Fitting a Helical Minibinder to a DUF1364 Protein

The surface that the binder covers on its target, a DUF1364 domain-containing protein from Gammaproteobacteria, is a largely hydrophobic helical face bordered by loops. Histidine, arginine and aspartate cluster at one end, leucines and an isoleucine line the middle, and a neighboring loop supplies a tryptophan.

Target sequence: MRATRPKSSRIRQSARGMECQVRVPGVCNRDPDTVVLAHLNGAGVGMKNPDWQAAYACSACHSWLDGGYTQTVTRHYRDLLHLEGVIRSQPLMVDEGLIVIKGAA

The binder has 91 residues and meets this surface with three helices and their adjoining loops.

Starting design: SKKEKEIRKIMKEIMRLFSKVIEDDFEKENPDDDIIRDRYMELMEELIRLVNEEFKDLFQKFLKYHKKAGALLLKDPEEALKVIEEFIKNN

The two are predicted to dock like this:
């Protein structure tokens, strides 16, 4: 039996149960059981974005961010709504101790 | 201190990026969106790397303004600009 080792951060593990912070009007399902991280994507190839540069997003909003938005709004609007979700999520991550302020070398 | 000045400079630059985004036309494609997003990610990563226990209160103040401005970017851009300007002028 070969187990796949999860590399989930504490932030990824916290996502299920959180309130969706993207909240696309008419799209958001408000189901905390479906919430995952929706990472901001950098332009660099192969760069992995840190979990704290992500929004808590329900499955419907996550799908909307991935491509569903193209039927209704511009990429600019989509990017702003994603960024709003990230900004809303970061204080929650701090409040729950999931973002650790570094003091060590 | 030199580190405090650097942290405050980064915080203000993040807020200035929001001003640029807010002043654009939300209903049109913006060719600078990728550049702005990449810069935001870079500055936020640098900020988190620099902040320690000494700057905890300043960081919490930044997060309060950051959240308030961010929540207003689309719905009330004029109020978002006021929040941003207040942070920049006072910090």
């Amino acid at each position: 039996m070969r187990a796949t080792r999860p590399k989930s951060s504490r932030i990824r593990q916290s996502a299920r149960g959180m309130e969706c912070q993207v909240r696309v009007p008419g799209v958001c399902n408000r189901d905390p059981d479906t919430v995952v991280l929706a990472h901001l994507n950098g332009a660099g190839v192969g760069m992995k974005n840190p979990d704290w540069q992500a929004a808590y997003a329900c499955s419907a909003c996550h799908s909307w961010l991935d491509g569903g938005y193209t039927q209704t709004v511009t990429r600019h609007y989509r990017d702003l709504l994603h960024l709003e979700g990230v900004i809303r999520s970061q204080p929650l991550m701090v409040d729950e101790g999931l973002i650790v302020i570094k003091g060590a070398a | 201190s030199k580190k405090e000045k650097e942290i405050r400079k980064i915080m203000k630059e993040i807020m200035r990026l929001f001003s640029k985004v807010i002043e654009d036309d939300f209903e049109k494609e913006n060719p600078d969106d990728d550049i702005i997003r990449d810069r935001y990610m870079e500055l936020m990563e640098e900020l988190i790397r620099l902040v320690n226990e000494e700057f905890k209160d300043l960081f919490q103040k930044f997060l309060k303004y950051h959240k308030k401005a961010g929540a207003l970017l689309l719905k009330d851009p004029e109020e978002a600009l006021k929040v941003i300007e207040e942070f920049i002028k006072n910090n």

All structures here are computed, and every verdict on binding is a prediction from a modeled interface, not a measurement. Each round compares a variant with the incumbent, the best design so far, and mutations carry forward only when the variant replaces it.

1. Asn52Trp, in the binder loop after helix 2, is predicted to be deleterious. The asparagine only grazes target Ile101, Lys102 and Gly103, and with tryptophan the binder cannot be placed reliably. The large ring may be hard to accommodate at this edge, although no dependable structure confirms it.

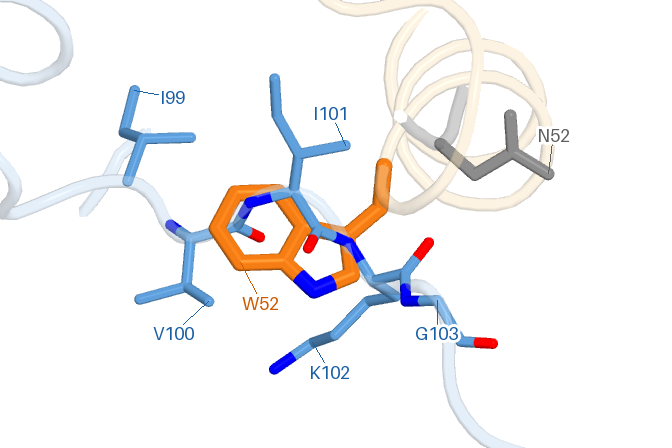
Asn52Trp is overlaid on the earlier pose near target Ile101, Lys102 and Gly103, with the old side chain gray, the new one orange and target residues blue. The close-ups each come from a single predicted structure, whose polar contacts are dashed; some don't hold up in repeat predictions, and the text doesn't count them.

2. Asp38Lys and Glu45His, both in helix 2, are together computed to be unfavorable. In the incumbent, binder Asp38 hydrogen-bonds to the backbone of target Ala43, and binder Glu45 lies against target Trp52. The variant has no trustworthy pose, and the cost of replacing one acid cannot be separated from that of the other.

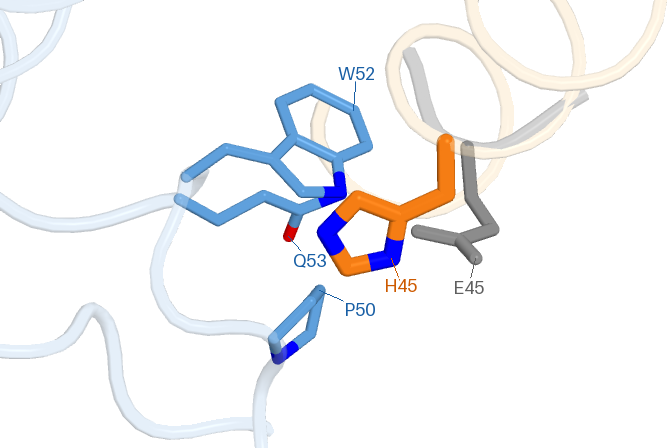
Glu45His is overlaid on the earlier pose beside target Pro50, Trp52 and Gln53.

3. His66Phe, in helix 3, is predicted to be deleterious in the starting design. The histidine rests on target Ile87, a nonpolar neighbor that ought to suit phenylalanine. Yet the modeled complex becomes uncertain, and the contacts do not explain why.

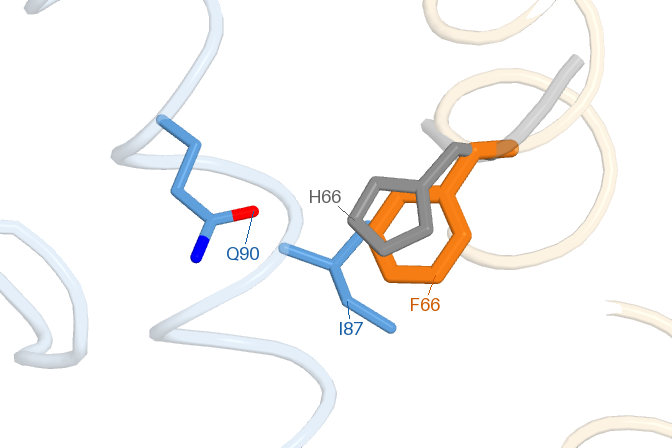
His66Phe is overlaid on the earlier pose beside target Ile87 and Gln90.

4. Met41Leu, in helix 2, is computed to be unfavorable, leaving the starting design as the incumbent. The methionine lies against target Leu40 and Gln53 and makes a backbone hydrogen bond to the latter, whereas the variant finds no convincing position. Leucine is also hydrophobic, so its shorter, branched shape may be the difficulty.

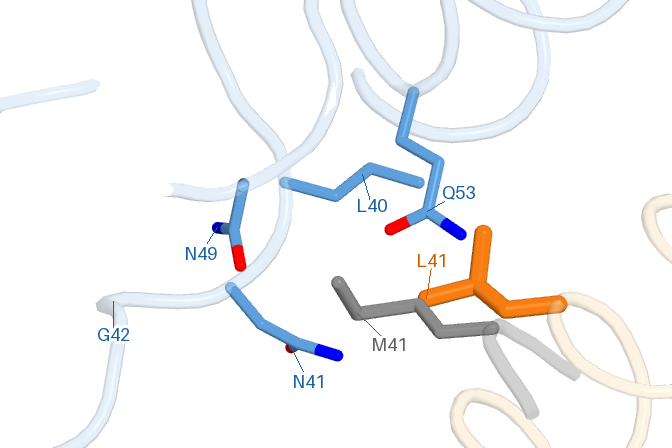
Met41Leu is shown with target Leu40, Asn41 and Gln53.

5. Phe26Pro, in the loop after helix 1, and Asp33Leu, in helix 2, are together predicted to be strongly beneficial, and both carry forward. Binder Phe26 contacts target Thr74, His76 and Leu80, of which proline keeps only His76. Binder Asp33 hydrogen-bonds to target His76 but sits near the like charge of target Asp79; leucine instead packs against both and against target Leu80. Elsewhere, binder Glu29 and Leu73 lose their contacts with target Arg75 and Glu84, respectively. Relief of repulsion, added nonpolar contact and a stiffer loop are all plausible causes, but this round isolates neither mutation.

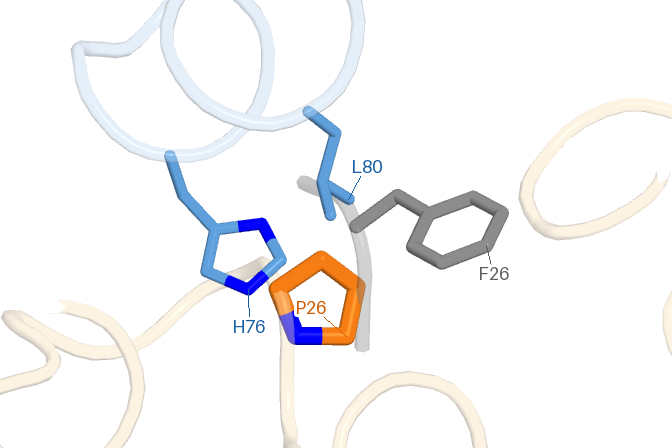
Phe26Pro is shown with target His76 and Leu80.

6. The pairing of Asp34Ile in helix 2 with Lys67Gly in helix 3 is computed to be unfavorable. Binder Asp34 also lies near target Asp79, but it forms a salt bridge with target Arg75 that isoleucine cannot make. Glycine gives up most of the lysine's contact with target Pro91 and may loosen the helix. Either loss could outweigh the new contact between binder Ala71 and target Arg88.

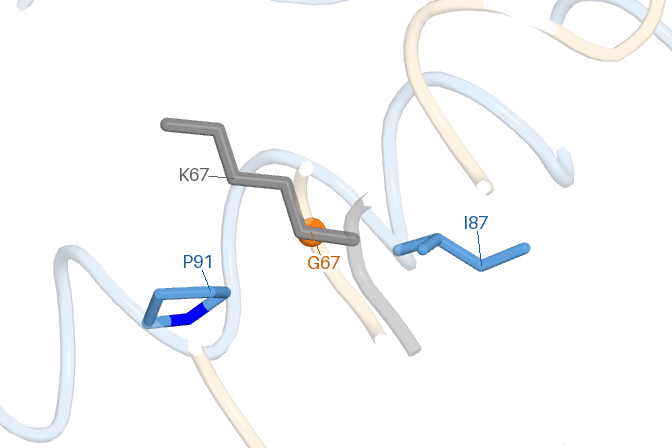
Lys67Gly is shown with target Ile87 and Pro91.

7. Pro26Thr with Met41Asn is predicted to be strongly deleterious. In the loop, threonine loses the proline's contact with target His76. In helix 2, asparagine holds on to target Gln53 but no longer reaches target Leu40, as might be expected of a shorter, polar side chain. Either mutation or both may be responsible.

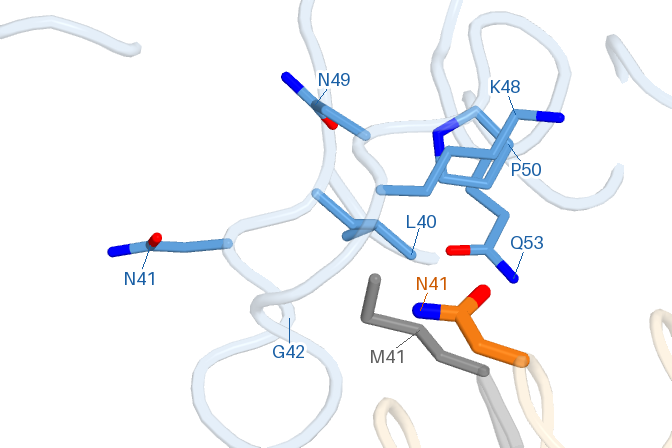
Met41Asn is shown among target Leu40, Asn41, Asn49 and Gln53.

8. Leu33Phe, in helix 2, is computed to be favorable and joins the incumbent. The ring covers the same target residues as leucine: His76, Asp79 and Leu80. Nearby, binder Asp25 and Lys28 gain backbone hydrogen bonds to target His76, and binder Glu29 regains its bond to the backbone of target Arg75. The broader side chain may therefore help seat the adjacent loop.

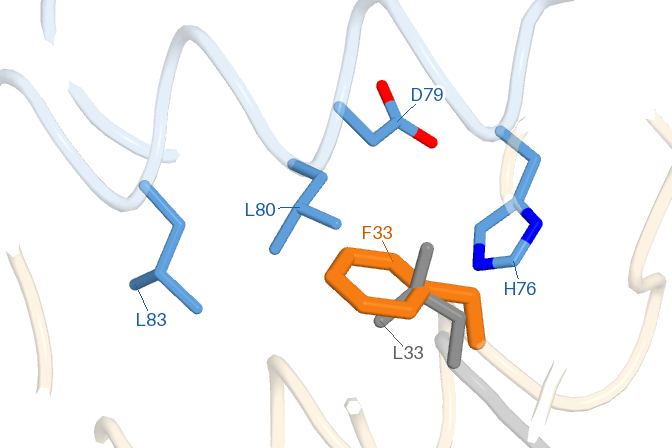
Leu33Phe is shown with target His76, Asp79, Leu80 and Leu83.

9. His66Phe, now made in a binder carrying Pro26 and Phe33, is predicted to be beneficial and is retained. Phenylalanine keeps the contact with target Ile87 and extends to target Pro91, both good partners for a nonpolar ring. Binder Tyr40 also gains contact with target Ile87, and binder Phe59 with target Val94. The contrast with round 3 shows that a mutation's effect depends on its background; perhaps this ring helps only once the other end of the interface is well seated.

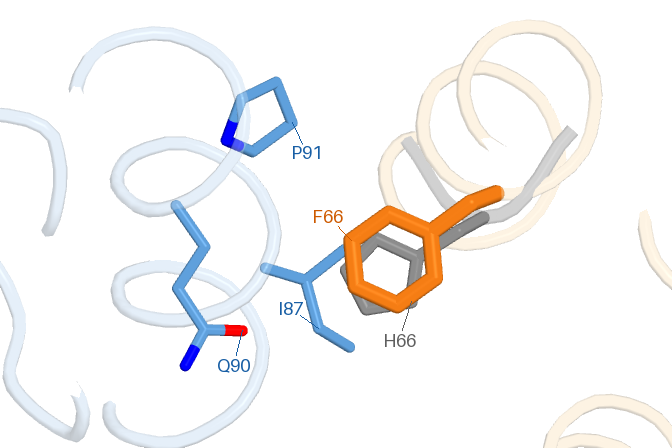
His66Phe is shown with target Ile87, Gln90 and Pro91.

10. Asp24Tyr, in the loop after helix 1, is computed to be unfavorable. Tyrosine lies against target His76, which the aspartate only brushes, but binder Asp25 and Lys28 lose their backbone hydrogen bonds to that histidine. The new packing seems a poor trade for the existing loop arrangement.

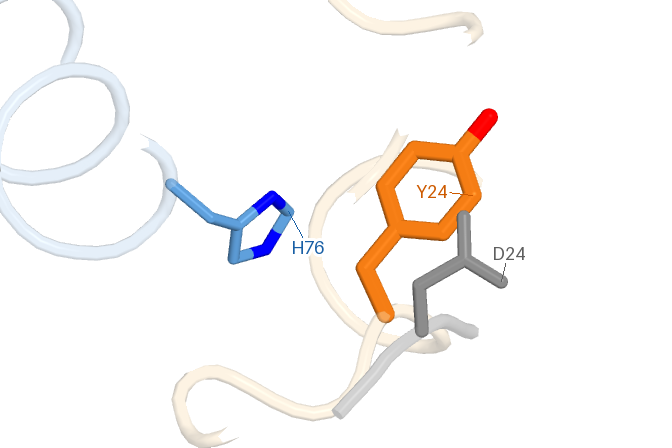
Asp24Tyr is shown with target His76.

11. In the same loop, Pro26Leu is predicted to be strongly deleterious. The proline's backbone hydrogen bond to target Thr74 disappears, and leucine finds no lasting contact. The binder shifts, losing the loop's backbone bonds to target His76 and bringing binder Asp25 near the like charge of target Glu84. Because proline restricts backbone rotation, its likely role is to hold the loop in shape.

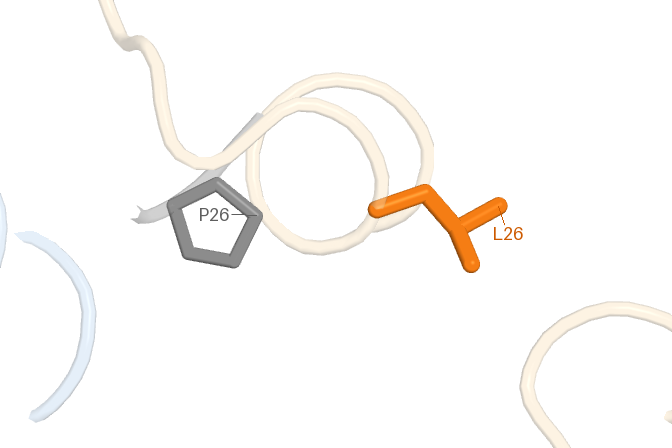
Pro26Leu is shown with the old binder laid onto the new pose and no target residue near enough to draw.

12. Val21Ile in helix 1 and Glu45Arg in helix 2 are jointly computed to be highly unfavorable. Isoleucine contacts target Leu83 and Ile87 in place of the valine's partner, target Leu80, while arginine stays on target Trp52 as glutamate does. Binder Asp25 and Pro26 lose their backbone bonds to target His76 and Thr74. Extra bulk in helix 1 may displace the loop, but the charge reversal could also contribute.

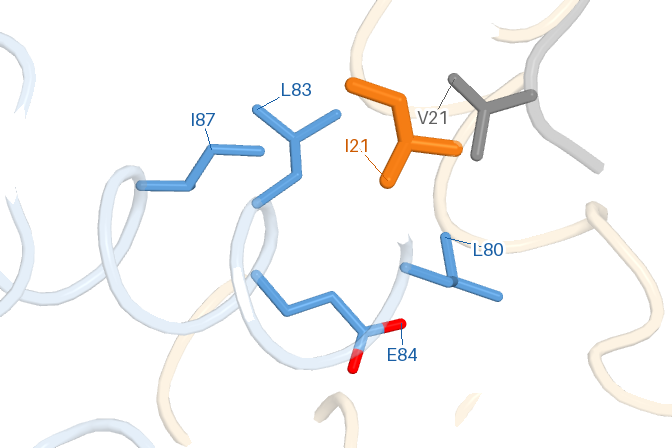
Val21Ile is shown with target Leu80, Leu83, Glu84 and Ile87.

13. Met41Gln, in helix 2, is predicted to be deleterious. Glutamine preserves the methionine's contacts with target Leu40 and Gln53, including the backbone hydrogen bond, so contacts alone do not account for the result. One possibility is that its polar amide is more costly to shield from water than methionine's thioether.

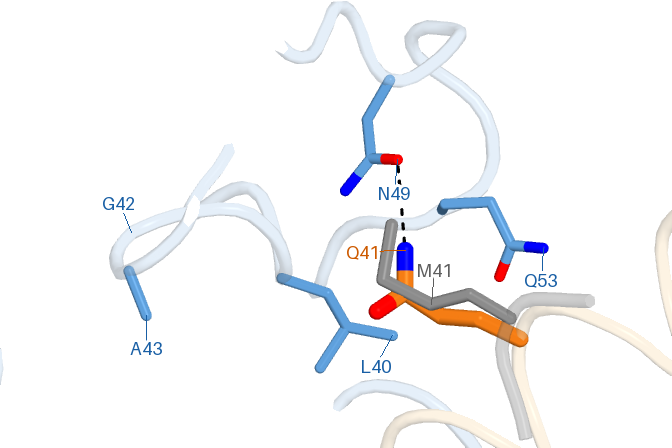
Met41Gln is shown among target Leu40, Gly42, Asn49 and Gln53.

14. Arg37Tyr, also in helix 2, is computed to be highly unfavorable. Although near the like charge of target Arg75, the binder's arginine packs against target Leu40 and Asn41 and hydrogen-bonds to the latter's backbone. Tyrosine contacts target Leu40 and Leu83 without that bond, and the binder moves, losing the backbone bonds made by its Asp25 and Pro26. The arginine probably helps fix the binder's orientation.

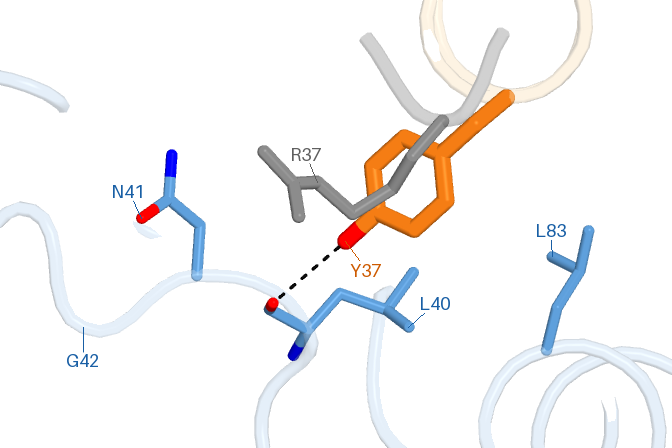
Arg37Tyr is shown with target Leu40, Asn41, Gly42 and Leu83.

15. The loop mutations Pro26Met and Leu74Tyr are together predicted to be strongly deleterious. In the incumbent, binder Pro26 makes its backbone bond to target Thr74, and binder Leu74 nestles among target Tyr77, Leu80, Leu81 and Glu84. No reliable complex emerges for the variant, so a looser loop and crowding by tyrosine are both conjectures.

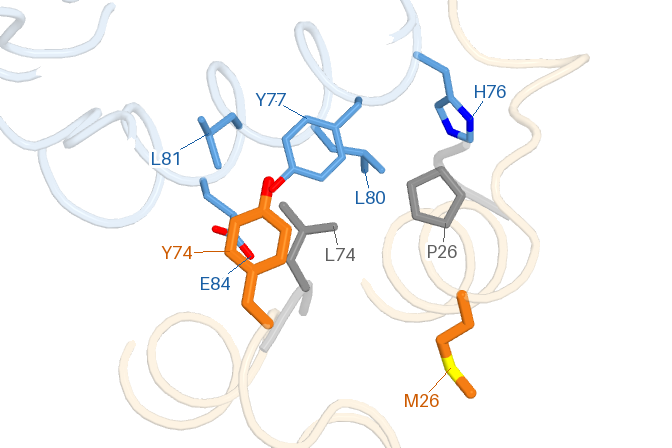
Leu74Tyr and Pro26Met are overlaid on the earlier pose near target His76, Tyr77, Leu80, Leu81 and Glu84.

16. Met41Val in helix 2, combined with Asn52Tyr in the following loop, is computed to be highly unfavorable. The methionine contacts target Leu40 and Gln53, and the asparagine rests on target Lys102, but the variant's placement is too uncertain to interpret. The result is consistent with rounds 1 and 4, though neither mutation can be singled out.

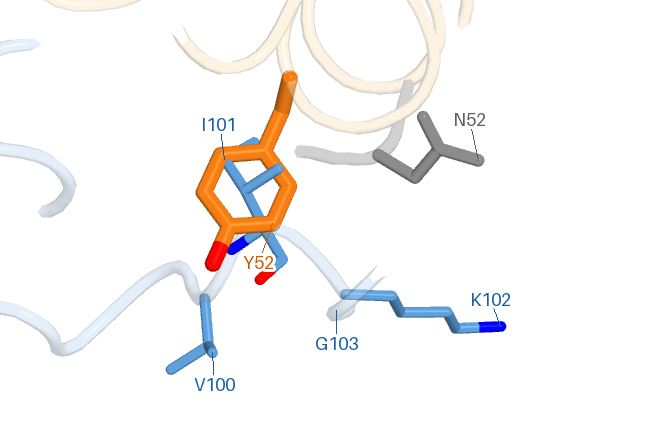
Asn52Tyr is overlaid on the earlier pose beside target Val100, Ile101, Lys102 and Gly103.

The best design overall is the incumbent from round 9, which differs from the start by Phe26Pro, Asp33Phe and His66Phe. It is predicted to be far better than the starting design, and its interface is modeled with confidence.

Final design: SKKEKEIRKIMKEIMRLFSKVIEDDPEKENPDFDIIRDRYMELMEELIRLVNEEFKDLFQKFLKYFKKAGALLLKDPEEALKVIEEFIKNN

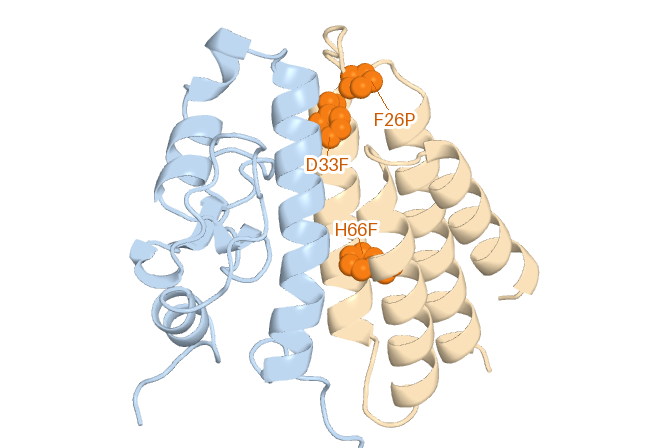
The final complex shows the target in pale blue and the binder in pale orange, with side chains that differ from the start as orange spheres.

Against this target, the predictions favor nonpolar side chains along the helical face: phenylalanine at binder position 33 over target His76, Asp79 and Leu80 and, once binder Pro26 and Phe33 are present, phenylalanine at position 66 against target Ile87 and Pro91. Binder Phe18, Val21, Tyr40 and Leu74 extend this surface, and binder Met44, Glu45 and Ile48 cover target Trp52, although none of these is tested alone.

The predictions also favor proline at binder position 26, in a loop whose backbone bonds to target Thr74 and His76; arginine at position 37, reaching the backbone of target Asn41; and a long, unbranched, nonpolar methionine at position 41. They disfavor large aromatics at binder positions 24, 37 and 52, branched or polar replacements at position 41, and new packing gained at the expense of the loop's hydrogen bonds.